# Mutating a minibinder against an ImmA/IrrE family metallo-endopeptidase

Our target was an ImmA/IrrE family metallo-endopeptidase.

Target sequence: MEWILAMLLKTIRRYKTVDPFEVAKAKHILIRYLPLGETYGFYLKNARQQVIHINSDMEDYKRPFICSHELGHAILHPNANTPFLDKRTLISKGKIESQANAWSTAQILLLNHARLSEYETSQQLLRMNGIPLEMERFINSLPDRLF

Starting binder sequence: QSELEKKFEKQYDELKEKNEKDAELFKGFYENQYDDYKEEKGLEDVEDEDALKKIKEEFLKSYKKVLDAFVKSQ

A model of the two together, with the target as the first chain:
């Protein structure tokens, strides 16, 4: 977990933004929107071009987490064959999905300046910041300095 | 070849022997971070072999902890 946060902070410092859409733009990663049914998004690298796909049917407040998850793959697992993001992969304990979920949870909490003291529960914090409730498993492993 | 370069080359070889997919994950991460490091420092176009050795050594010193943690996460 701590090395993932270290990589996220290096990325924010490098591109001077915490916003995953702005980081993707600065890294020349294309973002495409299309109907994806039950899939929230996915990451592909076609030749040398990285592309983040986001389900165009997703509500706006949920899109930053999806973008951040796929951005995590683009930075941490650039050449891996990553699975589609959906309800099943949100609860995956597989290595690369867990790392991308930890990356995106941390990035969105930073983006929104989320503070634990402003919420009664971890679930309230996640819900109010557009982070899937399945990410509660990462909240206790995040260092206090994130907040 | 520096000690840090020998270390990470050995770690790559050990990962590859255990699980080739994990070795490819490490290689992809390593190369992506090295490319980003060179871009950050304005060193993308350096081709002098002695200069490249120094650049890679500085990269490895700066990224040692992150690279170690990546390997341990395998």
């Amino acid at each position: 977990m701590e090395w993932i946060l270290a990589m996220l902070l290096k990325t924010i410092r490098r591109y001077k933004t915490v916003d995953p859409f702005e980081v993707a733009k600065a890294k020349h990663i294309l973002i495409r929107y299309l109907p994806l049914g039950e899939t929230y998004g996915f990451y592909l690298k076609n030749a040398r071009q990285q592309v983040i796909h986001i389900n165009s049917d997703m509500e706006d407040y949920k899109r930053p987490f999806i973008c951040s998850h796929e951005l995590g793959h683009a930075i941490l697992h650039p050449n891996a064959n990553t699975p589609f993001l959906d309800k099943r992969t949100l609860i995956s304990k597989g290595k690369i999905e867990s790392q991308a979920n930890a990356w995106s949870t941390a990035q969105i909490l930073l983006l929104n300046h989320a503070r634990l003291s402003e919420y009664e529960t971890s679930q309230q914090l996640l819900r109010m910041n557009g982070i899937p409730l399945e990410m509660e498993r990462f909240i206790n492993s995040l260092p206090d300095r994130l907040f | 070849q520096s000690e840090l370069e020998k270390k990470f080359e050995k770690q790559y070889d050990e990962l590859k022997e255990k699980n080739e997919k994990d070795a490819e994950l490490f290689k992809g991460f390593y190369e992506n971070q090295y490319d980003d490091y060179k871009e950050e420092k304005g060193l993308e176009d350096v081709e002098d072999e002695d200069a490249l050795k120094k650049i890679k050594e500085e990269f490895l010193k700066s990224y040692k902890k992150v690279l170690d943690a990546f390997v341990k996460s395998q």

Nothing here was measured at the bench; every structure and every effect on binding was predicted by a model.

## Helix 3 and position 25 of helix 2

We began with the binder mutation S73E, which was predicted to enhance affinity. The serine, near the end of helix 3, had hydrogen-bonded to target Q99. Glutamate kept that bond and also reached target W3, bonding to it and packing against it, while binder Y63 gained contact with target M7. The longer side chain probably helped by spanning two partners. S73E became the running best.

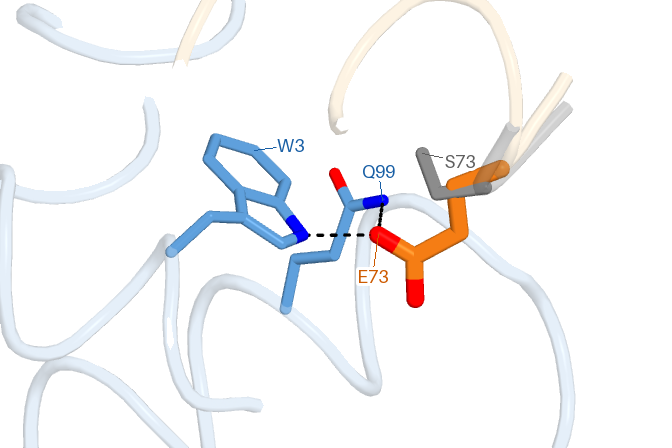
S73E beside target W3 and Q99, with the old side chain in gray, the new one in orange and target residues in blue. Only one of the repeated predictions is pictured each time, with dashes for its possible hydrogen bonds; some don't hold up in repeat predictions, and the text doesn't count them.

Trial 2 added L25Q/Y63F, and the computed call was far worse. Binder L25 had rested against target I96, while binder Y63 had lain along target M7 and K10 and hydrogen-bonded to R14. The variant could not be placed reliably on the target, so we had no new contacts to read and no way to divide the blame.

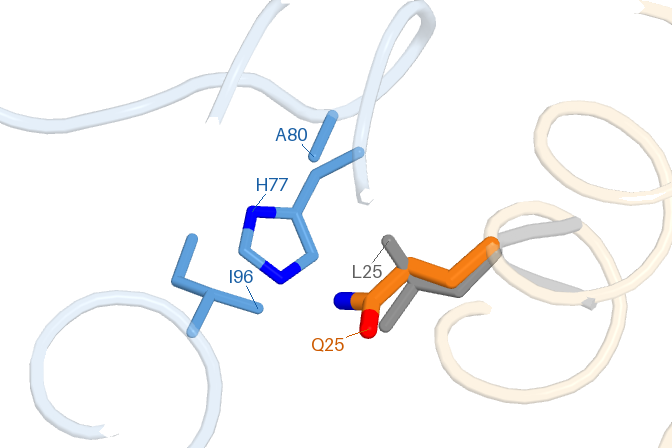
L25Q with target H77, A80 and I96.

Next came L43A/V66I, which was expected to bind better than the running best. Binder position 43, in a loop, made no lasting target contact as either residue. On helix 3, the new isoleucine fitted against target A6, M7 and K10, where valine had met only M7. Binder S62 also gained a hydrogen bond to target K10, although binder N32 lost one to the backbone of target A74. Broader hydrophobic packing seemed the likeliest explanation, but V66I was never tested alone. We carried both mutations forward.

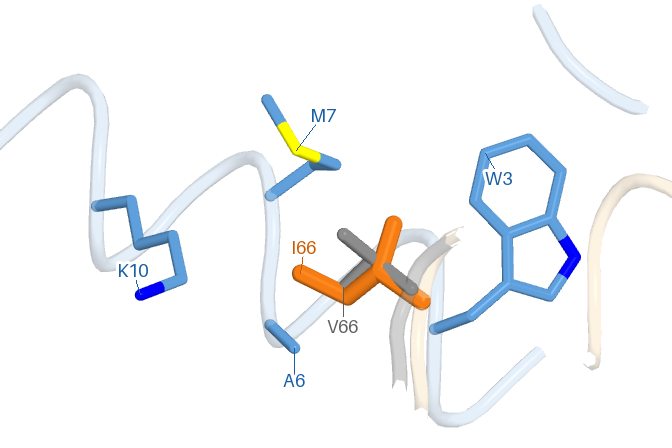
V66I with target W3, A6, M7 and K10.

In trial 4, K7Y/L25Q was modelled as an affinity-reducing change. Binder position 7, on helix 1, had no stable target contact before or after. At position 25, glutamine gave up the leucine's packing against target I96 and only grazed K95 and I96. That suggested a hydrophobic contact lost without compensation, though the pair left room for an effect of K7Y.

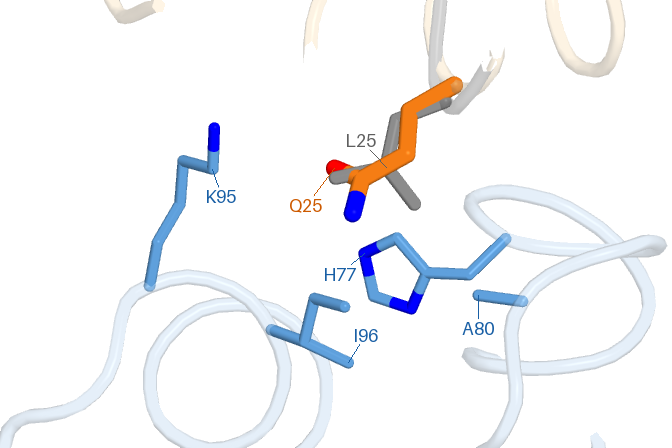
L25Q with target H77, A80, K95 and I96.

Trial 5 brought back L25Q/Y63F, now on the design carrying L43A/V66I, and the prediction was far worse binding. This time we could inspect the complex. Binder Q25 leaned on target H77 and hydrogen-bonded to Q99. Binder F63 stayed against target M7 and K10 but, lacking a hydroxyl, could not bond to R14. Elsewhere, binder Q33, S62 and E73 lost hydrogen bonds, although E73 found new ones to the backbone of target M1 and E2.

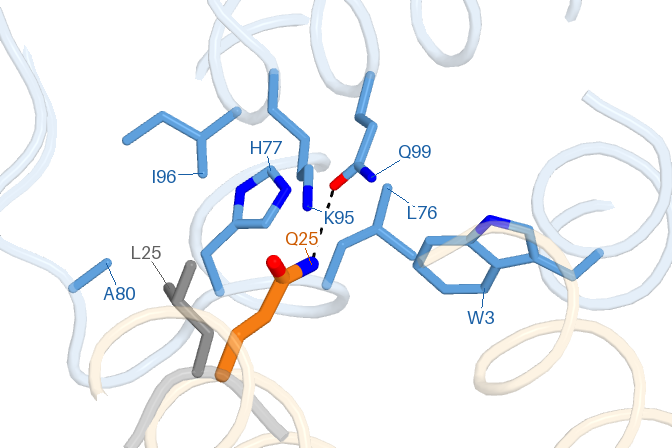
L25Q among target W3, L76, H77, A80, K95, I96 and Q99.

Trial 6 took L25Q alone, and it was predicted to bind worse than the running best. The glutamine merely brushed target A80, K95 and I96. A polar amide generally needs hydrogen-bond partners to repay the cost of leaving water, and in this setting it apparently found nothing to replace the leucine's fit against target I96.

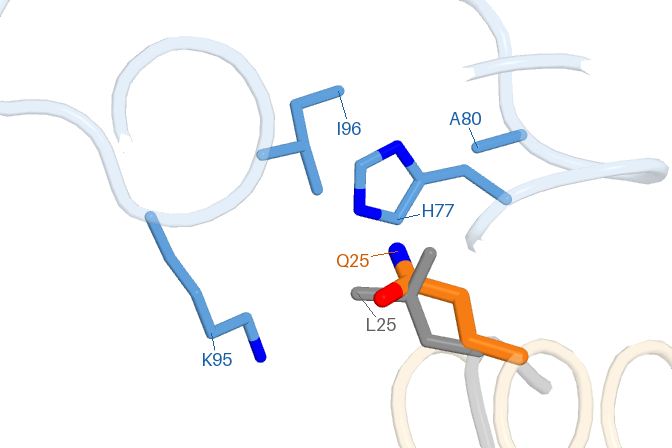
L25Q near target H77, A80, K95 and I96.

Then came the other half of the pair, Y63F, which sharply reduced the computed affinity. The ring still met target M7 and K10, but the bond to R14 was gone. So were the hydrogen bonds from binder Q33 to the target I75 backbone, from binder S62 to target K10, and from binder E73 to target Q99; E73 gained one to the target M1 backbone. Removing a single hydroxyl seemed to have disturbed the seating of both helices.

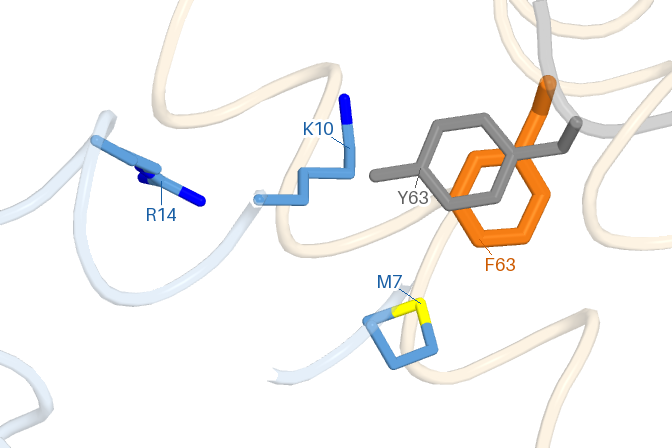
Y63F with target M7, K10 and R14.

For E31D/Y63F in trial 8, the modelled verdict was far worse. Neither acid at binder position 31 held a target contact. Phenylalanine again lacked the bond to target R14, and binder Q33 and S62 again lost theirs. Given the previous trial, Y63F was enough to account for the result.

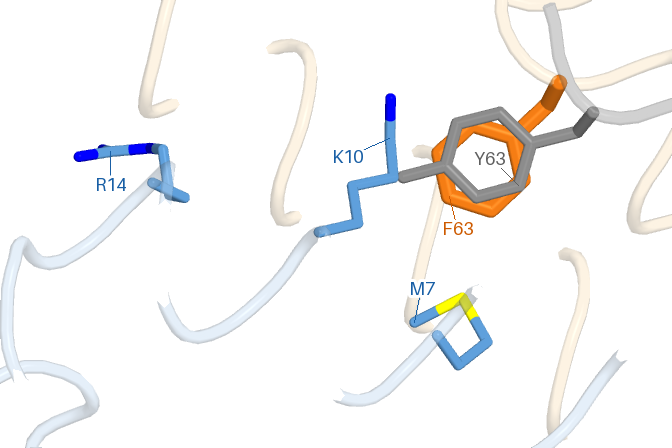
Y63F, from E31D/Y63F, beside target M7, K10 and R14.

Trial 9 moved next door with S62Y, which was expected to bind about as well as the running best. Tyrosine preserved the hydrogen bond to target K10, packed along that lysine and added a bond to target R13. Around target R14, partners changed: binder E39 gained a salt bridge and the binder D36 backbone a hydrogen bond, while binder E40 lost its salt bridge and Y63 its hydrogen bond. The gains and losses may have cancelled, and we stayed with serine.

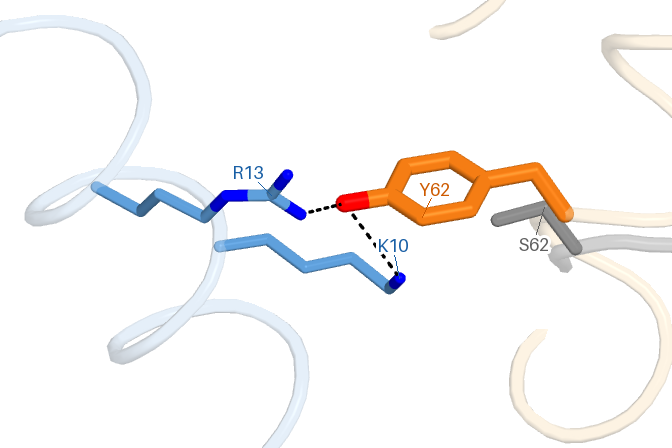
S62Y with target K10 and R13.

## The middle of helix 2 and the binder's C-terminal end

Trial 10 was Q33R, a strongly affinity-reducing change in the prediction. The glutamine had touched target M7 and hydrogen-bonded to the backbone of I75. With arginine, no trustworthy arrangement of the complex emerged. A longer, positively charged side chain may have been hard to accommodate near target R14 and K27.

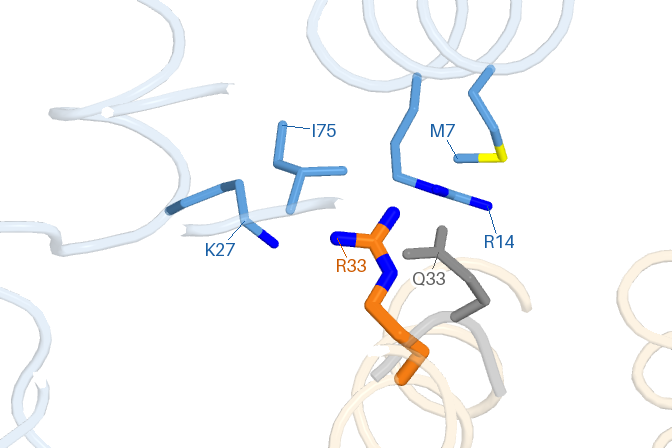
Q33R laid onto the earlier design's pose, with target M7, R14, K27 and I75.

For trial 11, F70Y, the computed call was far worse. Binder F70 had sat against target W3, one aromatic ring meeting another. The variant's position on the target was uncertain, so we could only infer that this spot had little room, or no partner, for an added hydroxyl.

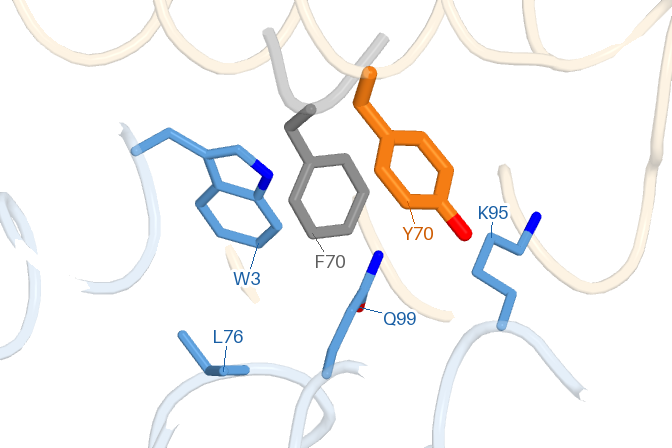
F70Y overlaid on the earlier design's pose, with target W3, L76, K95 and Q99.

Trial 12 combined L25Q/Q33A, and it was predicted to bind better than the running best. Alanine surrendered position 33's contacts with target M7 and I75. But binder Q25, in place of the leucine's contact with target I96, now packed against target H77 and hydrogen-bonded to both Q99 and the L76 backbone. Further bonds appeared from binder E39 to target H28, from the binder S62 backbone to target K10, and from binder E73 to the target M1 backbone. Those from binder N32, Y63 and E73 to target I75, R14 and W3, respectively, disappeared.

Remember that L25Q alone had weakened predicted binding. Perhaps the smaller residue at 33 let helix 2 settle where Q25 could satisfy its amide, although Q33A was never tried by itself. Notice, too, that the design improved without Y63's bond to target R14, so that bond was at most part of the explanation for Y63F. Both mutations joined the running best.

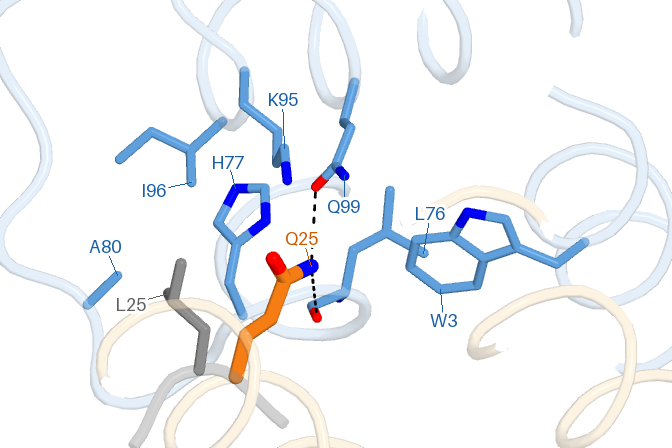
L25Q, from L25Q/Q33A, among target W3, L76, H77, A80, K95, I96 and Q99.

In trial 13, F70L/Q74I greatly lowered the modelled affinity. Leucine still reached target W3, but isoleucine could not reproduce binder Q74's hydrogen bond to target K95 and hardly met that residue. Binder Q25 also lost its hold on target L76 and H77. Relief of a like-charge encounter between binder E73 and target E2 evidently did not compensate. Either mutation, or both, could have been responsible.

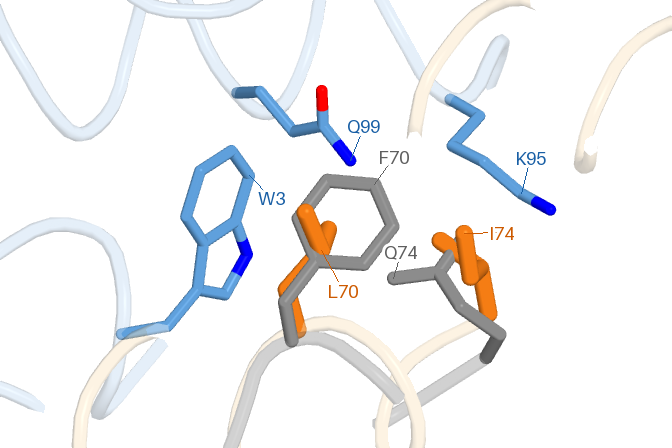
F70L/Q74I with target W3, K95 and Q99.

## The acidic residues of helix 2

Trial 14 was D36W, and the prediction came out far worse. The aspartate had formed a salt bridge with target K27, whereas the tryptophan variant gave no dependable binding geometry. Losing the charge pair and introducing a bulky ring were both plausible causes.

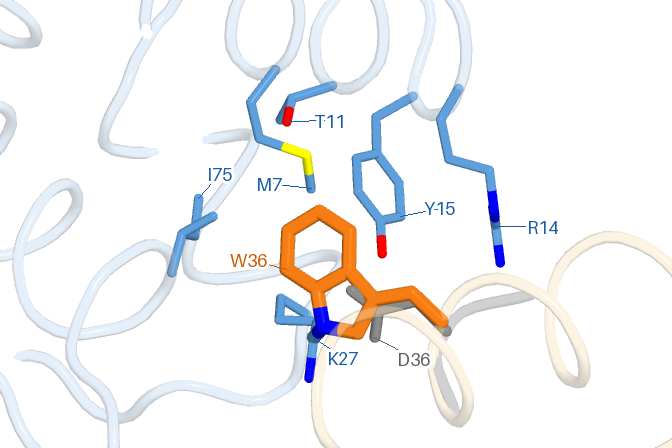
D36W with target M7, T11, R14, Y15, K27 and I75.

E40Q/Y63W followed in trial 15 and was expected to bind far more weakly than the running best. Binder E40 had lain against target R14, and binder Y63 against target M7 and K10. One mutation removed a negative charge beside an arginine, and the other enlarged an interface ring. The complex was too uncertain to show which mattered.

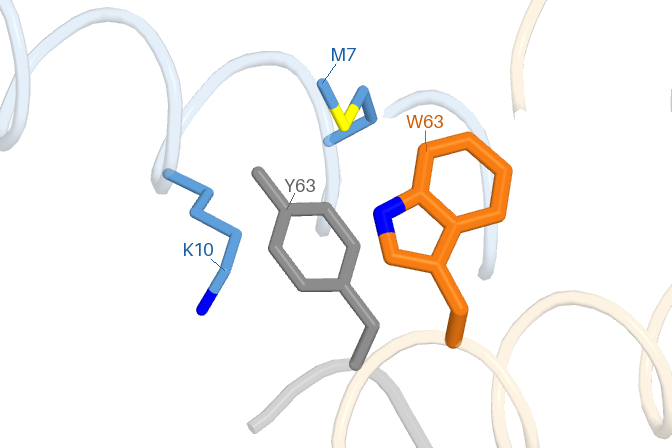
Y63W superimposed on the earlier design's pose, with target M7 and K10.

Trial 16, D22Y, caused a large drop in predicted affinity. Binder D22 had made a salt bridge with target K95, which a neutral tyrosine could not supply. The variant found no convincing placement, so the importance of that charge remained an inference; the extra bulk may also have hurt.

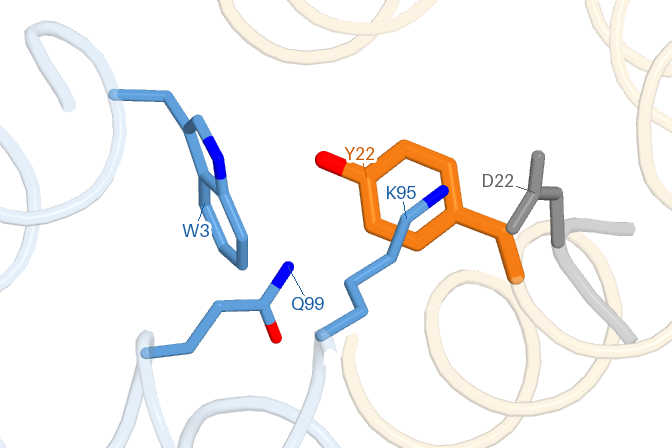
D22Y laid onto the earlier design's pose, with target W3, K95 and Q99.

## The face against the target's N-terminal helix

In trial 17 we came to F70V, and the computed verdict was far worse. With the phenylalanine gone from beside target W3, the complex could not be modelled with confidence. Valine was probably too short to cover the tryptophan. Taken with F70Y, this suggested a site sensitive to both size and polarity.

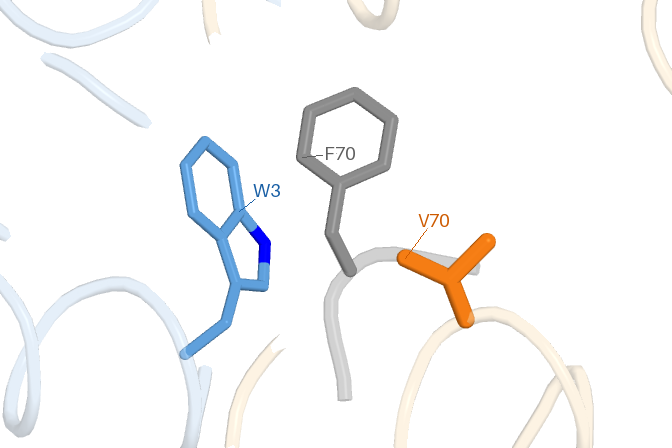
F70V overlaid on the earlier design's pose, with target W3.

Trial 18, I66Y, was predicted to bind far worse than the running best. Tyrosine met the same target residues as isoleucine, A6, M7 and K10, so the local contacts did not explain the result. Over on helix 2, however, binder Q25 lost target L76, H77 and Q99 and rested on A80 instead. New hydrogen bonds from binder E24 to target N79 and from binder E73 to target W3 did not make up the difference. The larger ring may have tilted the binder.

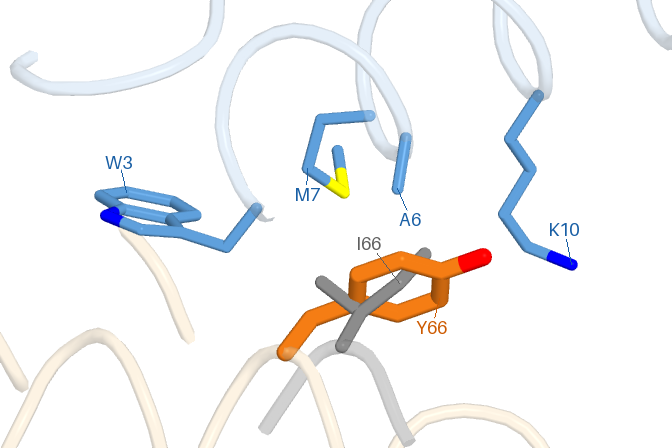
I66Y with target W3, A6, M7 and K10.

Trial 19 paired N32I/Y63E, a change modelled as strongly affinity-reducing. Isoleucine kept position 32's contact with target P78. Glutamate at 63 formed a salt bridge with target K10 but left M7, while binder F29 lost target M7 and L76, and binder E39 lost its bond to target H28. The new charge pair seemed a poor trade for that packing, although neither mutation was isolated.

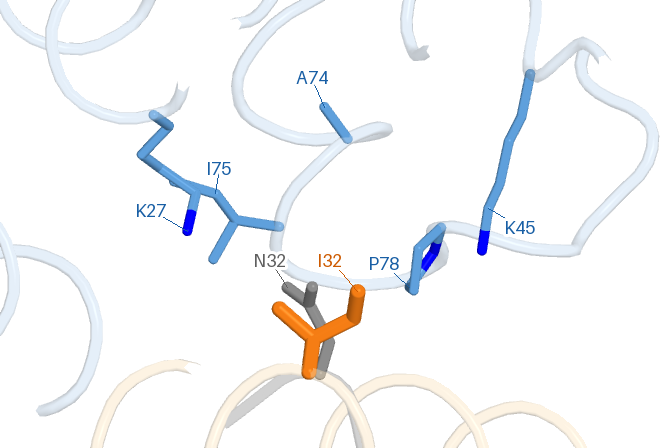
N32I with target K27, K45, A74, I75 and P78.

## The interface as a whole

The overall best was the design from trial 12, carrying L25Q/Q33A/L43A/V66I/S73E. It was predicted to bind far better than the starting design, and its interface was modelled with confidence.

Final binder sequence: QSELEKKFEKQYDELKEKNEKDAEQFKGFYENAYDDYKEEKGAEDVEDEDALKKIKEEFLKSYKKILDAFVKEQ

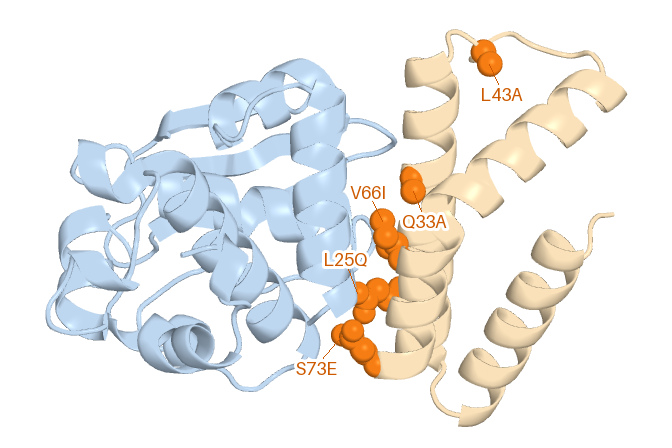
The final complex, with the target in pale blue, the binder in pale orange and side chains that differ from the start as orange spheres.

So what did this target want from a binder? The predictions favored a closely fitted hydrophobic center, with binder F29, Y63, I66, A69 and F70 covering target W3, A6, M7, K10 and L76. Position 66 appeared to suit a medium aliphatic side chain, position 70 phenylalanine, and position 63 tyrosine with its hydroxyl intact.

Around that center, they favored acids facing the target's basic residues: binder D22, D36 and E39 paired with target K95, K27 and R14, respectively. Glutamate at binder position 73 reached the target's N terminus, despite the nearby like charge of target E2, and binder Q74 bonded to target K95. Glutamine at binder position 25 was favored only together with alanine at 33.

The predictions argued against swapping the acids at binder positions 22 and 36 for aromatics, placing arginine at 33 or tyrosine at 66, and altering the rings at 63 and 70. They also cautioned against judging a mutation by its own contacts, since a side chain could keep its neighbors while the other helix lost its grip.